Target, a bacterial IrrE N-terminal-like domain-containing protein: MMQRQAWMRDYLIEQGQEALPFVGSSSIEDDPRTVAYEMRIALGLQDGWVADIPNWTRALRELQNRIESIGIILVVNGIVANNTKRKLNPDEFRGFVLVDDYAPLVFVNGADGKAAQMFTLGHELAHLWLGSSAIFDLRELQPASEKLERVSNMIAAEFLVPEDKLREIWFSTYREPEVYQTLARQFKVSELVVARRTLDLGFIKKEEFLDFYHKYKAKERSVPQSKKGGNFYATQNLRVGRYFAKTIKSAVEEGKLMYHDAYQLTGLYGKTFERFVETLELGI

Starting design, an 87-residue minibinder: SDAETRQYAEKFKKRLSYAQAYEVVKAVFDVFEARYPGQKDILDELRSKLDALKAKVGEPDADSDQNYYNAAELLFLIHRYMSRLAQ

The predicted pose of the binder on its target:
Amino acid sequence: MMQRQAWMRDYLIEQGQEALPFVGSSSIEDDPRTVAYEMRIALGLQDGWVADIPNWTRALRELQNRIESIGIILVVNGIVANNTKRKLNPDEFRGFVLVDDYAPLVFVNGADGKAAQMFTLGHELAHLWLGSSAIFDLRELQPASEKLERVSNMIAAEFLVPEDKLREIWFSTYREPEVYQTLARQFKVSELVVARRTLDLGFIKKEEFLDFYHKYKAKERSVPQSKKGGNFYATQNLRVGRYFAKTIKSAVEEGKLMYHDAYQLTGLYGKTFERFVETLELGI
Amino acid sequence: SDAETRQYAEKFKKRLSYAQAYEVVKAVFDVFEARYPGQKDILDELRSKLDALKAKVGEPDADSDQNYYNAAELLFLIHRYMSRLAQ
């Protein structure tokens, strides 16, 4: 037994794999467009690769195959083993990454919609490119984990919805009444992701995004699960503002702070106050 | 490290029941087993630890800090074996 284990150890050492060059190859300070380009190159993907794929399910499968082809261990699970009615809650848990030079691992909640899984993969891949060791930069004034999440979302958004490709399509589609459905189909992400993308790139104004967002929320129950996803991208990057807004809202709703006092505290009244609170919650 | 294990245990506890955390670790083990089916001594060790996690799932105090810690610890152990075997 010890002789066989010694032989196996020696054999595995002799077969030695090089460290995967993409793990930790990017910095939190790098341009997200550059990182997203490098991710596509490493995966063998062109920046328009999803356009020729007929649906979200096939796009997700192709992305998963490409991820595994470069040495990333992919785990997809969303069902508790003995009860198919008890799913991992997508709003609470979307995935995680274990960074390693030789065996990087990505876990994705398989109960999530296909568009959401696409974004989660982009987000966790960004973590792999950035490496876990970068999260302890002592020069940052805020928790490195929050900046890391923001940058990872920016990289994922650029990876899945490249600025150049969106700009090309936007020019011919922006007048369509259902433009975000059209864009979501082209990139195989959610309407929310593409709408936030157009806002972040300056194609639309904050008010246009809020009008879309209110309509999107009103019809969210009728949106197929495969087209949902990326909500954490759209809302997560201003947790400080979200915490403040949520604290004020809770205090008013609980009767601990009167609306008049909230208006005096913020200098905003009525609908203006409500819109301000909403913009903080959304991180816009 | 112990600090990383505590961090992941807290992340699991914030977002998952213990039963769900167990299923996450089991899913990772199933991938390990599929990739390294010949690693019998390692697999026996990991199965024993996975069975110990499973035994706690139905207990009244299943959502304890110690159970989440043990789940995160096993997750990292499986991943360390994956890393070592990939080298």

The site was a hydrophobic surface formed by the target's strand residues Ile73, Val75, Phe96, Leu98, Leu105 and Phe107. Surrounding loops added the nonpolar Ile79, Phe93 and Ile135 and the acidic Asp91, Glu92 and Asp100. All structures and binding changes described here were predicted by computation rather than measured.

The first candidate changed Val24 to Ile in helix 2 and Leu75 to Phe in helix 4 of the starting design, the initial template. Val24 had rested on the target's Phe96 and Phe107, and Leu75 on its Phe96 and Leu98. The modelled interaction got weaker. Those contacts persisted and Ile24 also reached target Ile79 and Phe93, but the binder shifted, and its Met82 left target Leu105. Added bulk at either position may have displaced the helices.

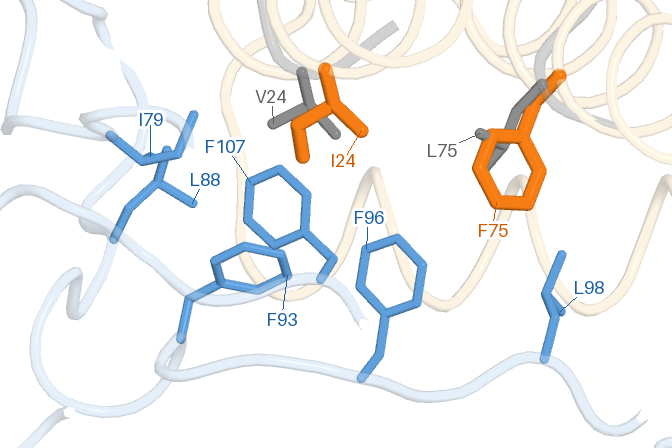
Val24 to Ile and Leu75 to Phe (old side chains gray, new orange), with target Phe93, Phe96, Leu98 and Phe107 (blue). Here and below, any dashes link polar atoms that lie close in one sampled model; the text follows the consensus of the predictions, so the two can differ.

Leu16 to Tyr, Gln20 to Tyr, Val28 to Met and Asp41 to Thr came next. Leu16 had touched target Phe93, Val28 had touched target Val75, and Gln20 had met the target's Leu88 and Lys87 backbone; Asp41 had no regular partner. This candidate also weakened the modelled interaction. In a shifted pose, Tyr16 only grazed target Phe93, Tyr20 hydrogen-bonded to target Asn109, and Met28 moved to target Leu105. The larger side chains probably fitted the original arrangement poorly.

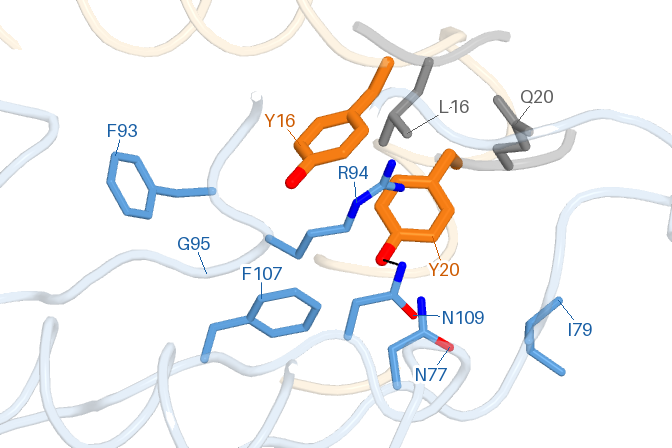
Gln20 to Tyr and Leu16 to Tyr, with target Ile79, Phe93 and Asn109.

In helix 4, Ser83, which hydrogen-bonded to target Asp100, was changed to Met. The modelled interaction became much weaker. Methionine lay against the aspartate without the bond, so the likely cost was covering a carboxylate with a nonpolar group while removing its hydroxyl partner.

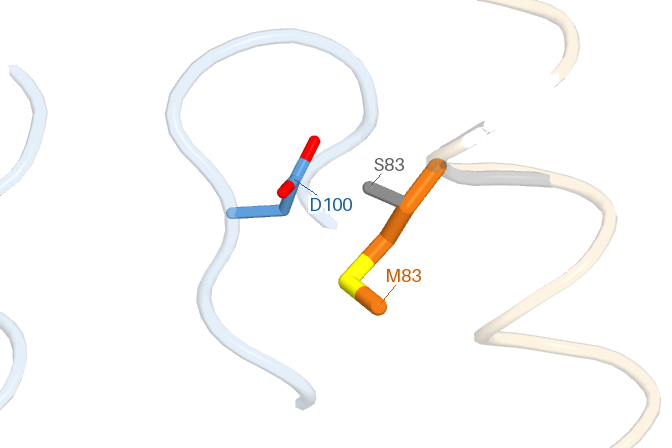
Ser83 to Met beside target Asp100, with the old binder overlaid on the new pose.

Helix 1 then received Tyr8 to Met and Lys14 to Arg. Tyr8 had contacted the target's Leu98 and hydrogen-bonded to its Val97 backbone, whereas Lys14 had no lasting contact. The modelled interaction got stronger, and this candidate became the template. The binder repositioned, with Met8 against target Ile135 and Arg14 still unengaged. Flexible methionine may have suited that nonpolar loop residue, although neither replacement was tested alone.

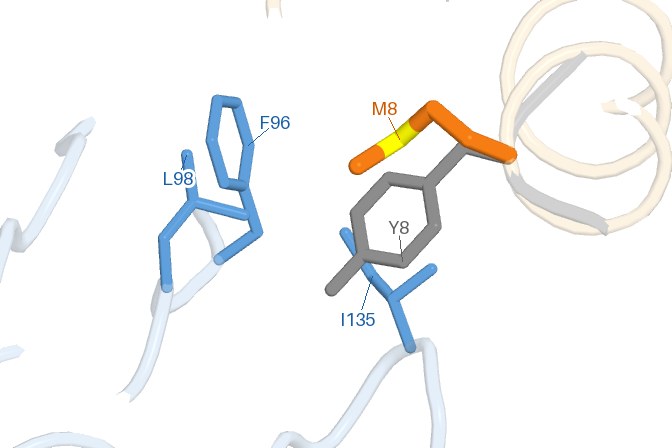
Tyr8 to Met near target Phe96, Leu98 and Ile135, with the old binder overlaid on the new pose.

Leu16 to Tyr was next paired with Val24 to Asp. Both old residues had touched target Phe93, and Val24 also the target's Phe96 and Phe107. A much weaker modelled interaction resulted, and the binder could not be placed reliably. Burying a charge among aromatic rings was a plausible cause, though Tyr16 may have contributed.

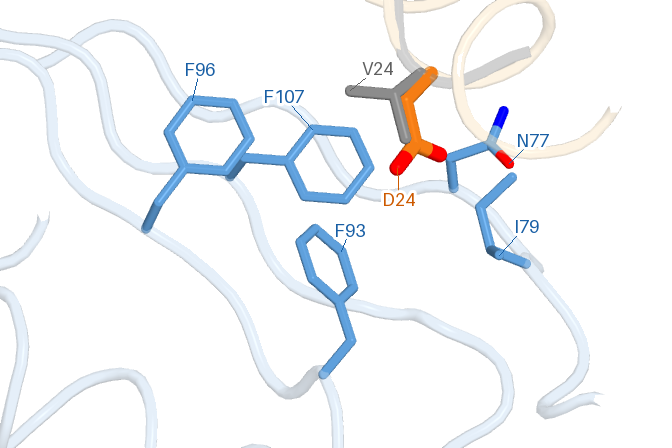
Val24 to Asp, overlaid on the template's pose, with target Phe93, Phe96 and Phe107.

Val24, facing those same three rings, was then changed to Phe alone. The modelled interaction weakened sharply. Phe24 retained the target's Phe96 and Phe107 but not its Phe93, and binder Leu75 lost target Phe96. The space apparently could not take a ring without disturbing neighbouring packing.

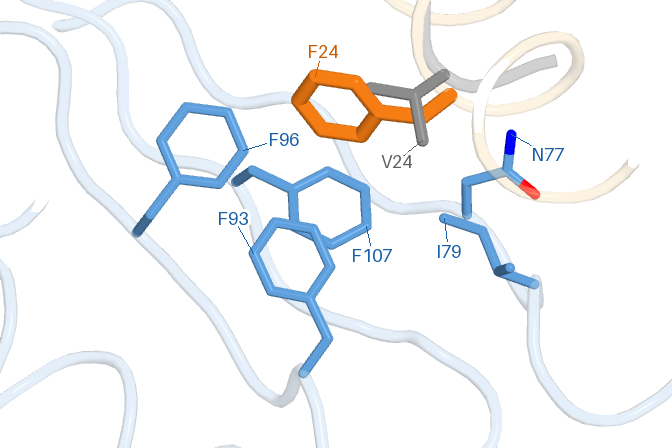
Val24 to Phe, with target Phe93, Phe96 and Phe107.

Another candidate combined Met8 to Tyr with Leu16 to Pro, at positions touching target Ile135 and Phe93, respectively. The modelled interaction was essentially unchanged, and the template was kept. The pose shifted, Tyr8 recovered its contacts with target Val97 and Leu98, and Pro16 only brushed target Phe93. Either methionine was not essential at position 8, or the replacements offset each other.

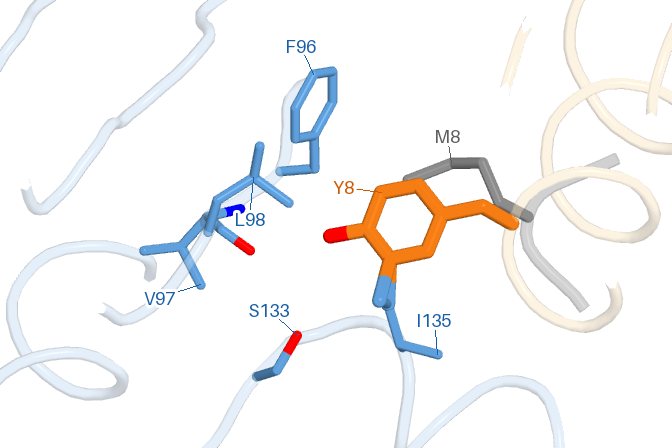
Met8 to Tyr, with target Val97, Leu98 and Ile135.

Arg15 to Tyr replaced a helix 1 residue that had lain against the target's Phe93 and hydrogen-bonded to its Asp91 backbone. This strengthened the modelled interaction and gave a new template. Tyr15 contacted target Glu92, Phe93 and Asp137, hydrogen-bonding to the last, while a shift brought binder Gln7 onto target Phe136. A ring tipped with a hydroxyl seemed to suit this partly aromatic, partly acidic edge.

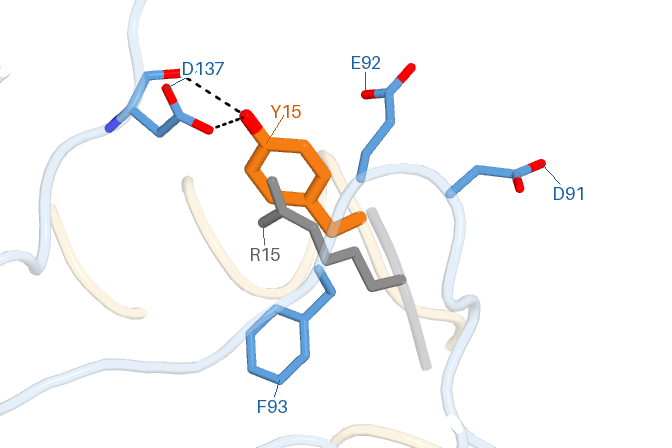
Arg15 to Tyr, with target Asp91, Glu92, Phe93 and Asp137.

Asp2 to Asn, Lys11 to Tyr, Tyr15 to Arg and Met82 to Phe were made together. Asp2 had no stable contact, and Tyr15 had those just described. Lys11 had touched the target's Phe93 and Ile135 and bonded to its backbone at Gly95 and Ala134, while Met82 had covered target Ile73 and Leu105. The modelled interaction grew stronger, and all four were carried forward. Tyr11 lost the Ala134 bond but added target Phe96, Arg15 formed a salt bridge with target Asp91, Phe82 kept the methionine's partners, and Asn2 stayed free. Fuller aromatic packing may have explained the gain, but no replacement was isolated.

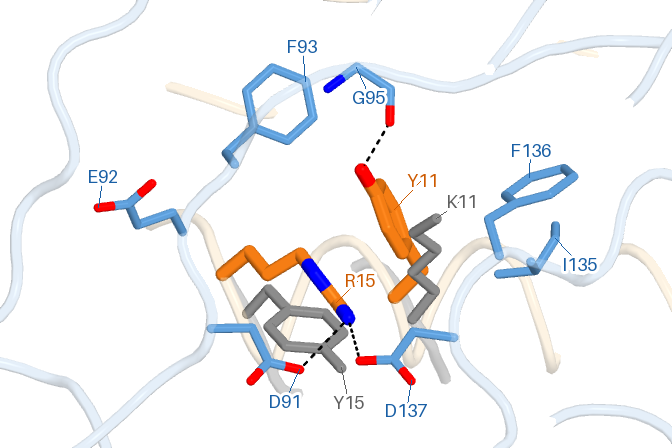
Lys11 to Tyr and Tyr15 to Arg, with target Asp91, Phe93, Gly95 and Ile135.

The next candidate carried Phe12 to Tyr, Arg15 to Pro, Asp63 to Asn and Leu75 to Pro. Phe12 and Asp63 had only skimmed target Phe96 and Arg86, respectively; Arg15 had engaged target Asp91 and Phe93, and Leu75 target Phe96 and Leu98. The modelled interaction was far weaker, with no dependable binding geometry. Proline lacks the backbone hydrogen-bond donor that a helix needs, so helices 1 and 4 may have been disrupted.

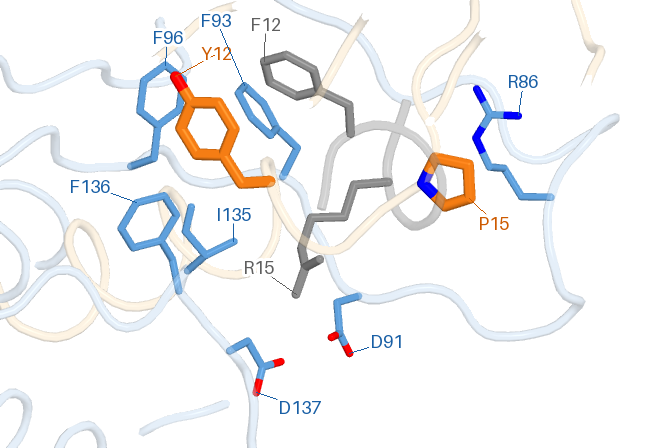
Phe12 to Tyr and Arg15 to Pro, overlaid on the template's pose, with target Asp91, Phe93 and Phe96.

Tyr18 to Phe removed a hydroxyl from a helix 2 residue in marginal contact with target Arg86. It made little difference to the modelled interaction and was not retained. Phe18 had no consistent partner, suggesting that the hydroxyl had contributed little.

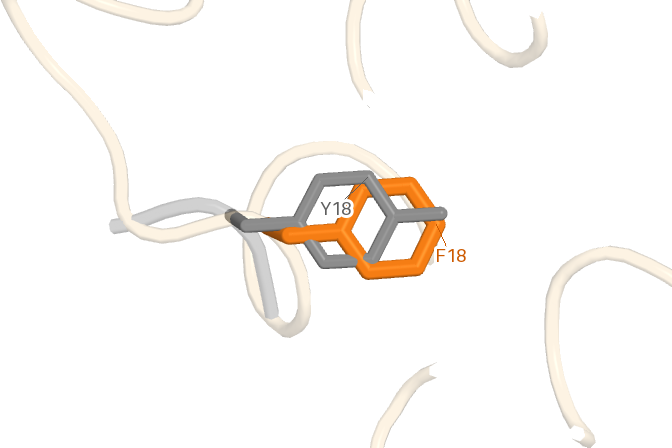
Tyr18 to Phe, with no target residue near enough to draw.

Gln7 to Tyr, Tyr11 to Arg, Arg15 to Ser and Ser17 to Thr followed. Gln7 had lightly touched target Ile135 and Leu138, and Ser17 target Arg86; Tyr11 and Arg15 had held their contacts around target Phe93. The modelled interaction stayed about level, leaving the template in place. Arg11 kept only the bond to target Gly95, and Ser15 traded the salt bridge for a bond to the target's Asn89 backbone. New contacts from Tyr7 to target Ile135, and from Thr17 to target Asn82 and Thr84, perhaps compensated.

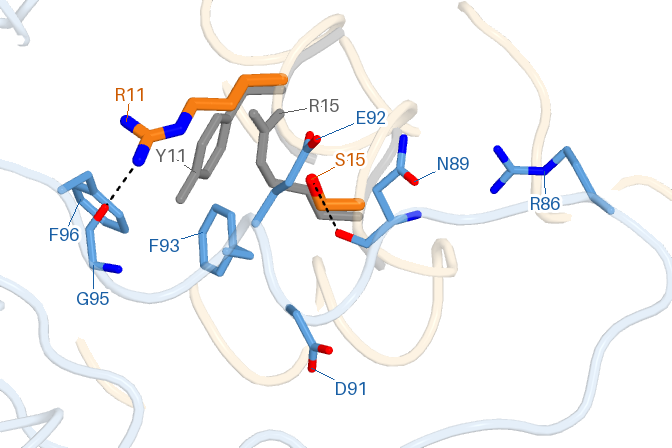
Tyr11 to Arg and Arg15 to Ser, with target Asn89, Asp91, Phe93 and Gly95.

Lys13, which scarcely reached target Arg86 from helix 1, was changed to Leu. The modelled interaction got weaker. Leu13 made no persistent contact, and binder Tyr11 lost target Phe93, Gly95 and Phe96. Although other helix 1 residues gained contacts, this suggested an indirect cost in how the helix sat.

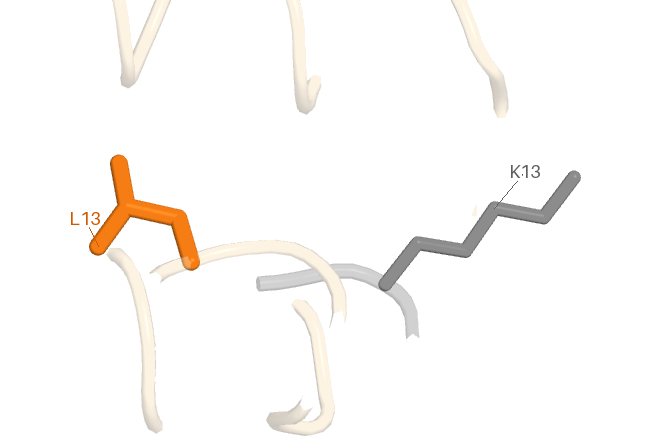
Lys13 to Leu, with the old binder overlaid on the new pose and no target residue near enough to draw.

Arg15 to Val, at the contact with target Asp91 and Phe93, was combined with Tyr18 to Gln, near target Arg86. No clear change in the modelled interaction followed. Val15 lay against target Asp91, Glu92 and Phe93, while Gln18 was unengaged. Packing may have substituted for the salt bridge.

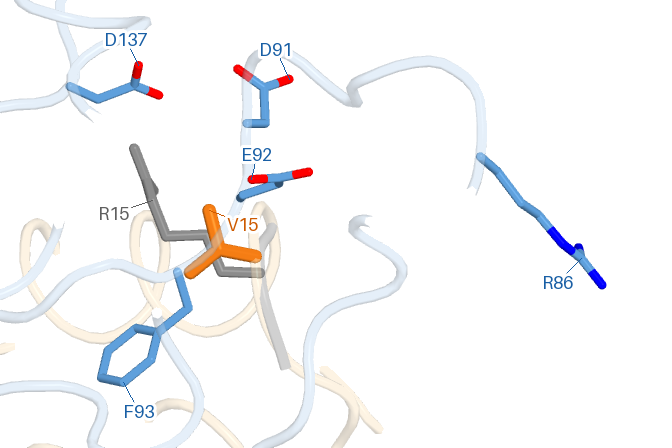
Arg15 to Val, with target Asp91, Glu92 and Phe93.

The best design was the ninth candidate, whose modelled interaction was far stronger than the starting design's. It carried Asp2 to Asn, Tyr8 to Met, Lys11 to Tyr, Lys14 to Arg and Met82 to Phe.

Its sequence was: SNAETRQMAEYFKRRLSYAQAYEVVKAVFDVFEARYPGQKDILDELRSKLDALKAKVGEPDADSDQNYYNAAELLFLIHRYFSRLAQ

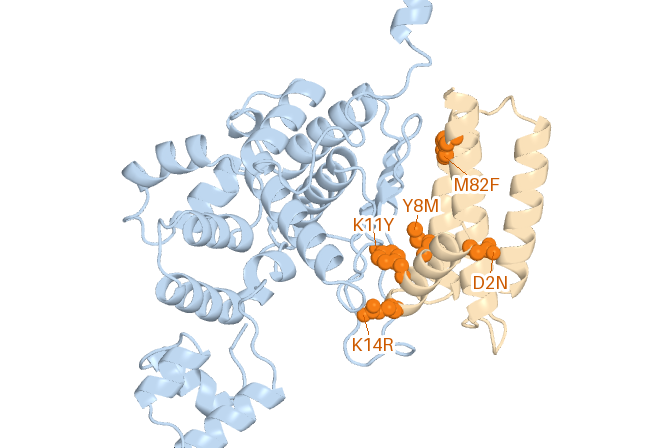
The final complex, with the target pale blue, the binder pale orange and side chains differing from the start as orange spheres.

Overall, the predictions favored a binder that covered the target's strands with closely fitted nonpolar side chains: valines at 24, 28 and 31, Leu75, and phenylalanines at 76 and 82. Beside these, binder His79 bonded to the target's Ala103 backbone, and position 83 did best with a small hydrogen-bond donor for target Asp100. On helix 1, the favored combination placed Met8 and Tyr11 against target Ile135, with Tyr11 also reaching the target's Phe93, Gly95 and Phe96, and paired Arg14 and Arg15 with target Glu140 and Asp91. Binder position 18 was tolerant, as was 15 among residues that kept contact with target Phe93, although tyrosine beat arginine there in the only isolated comparison. The predictions disfavored Phe24, Met83 and Leu13 individually and, less separably, a charge at 24, extra bulk at 16, 20, 28 or 75, and proline within the contacting helices.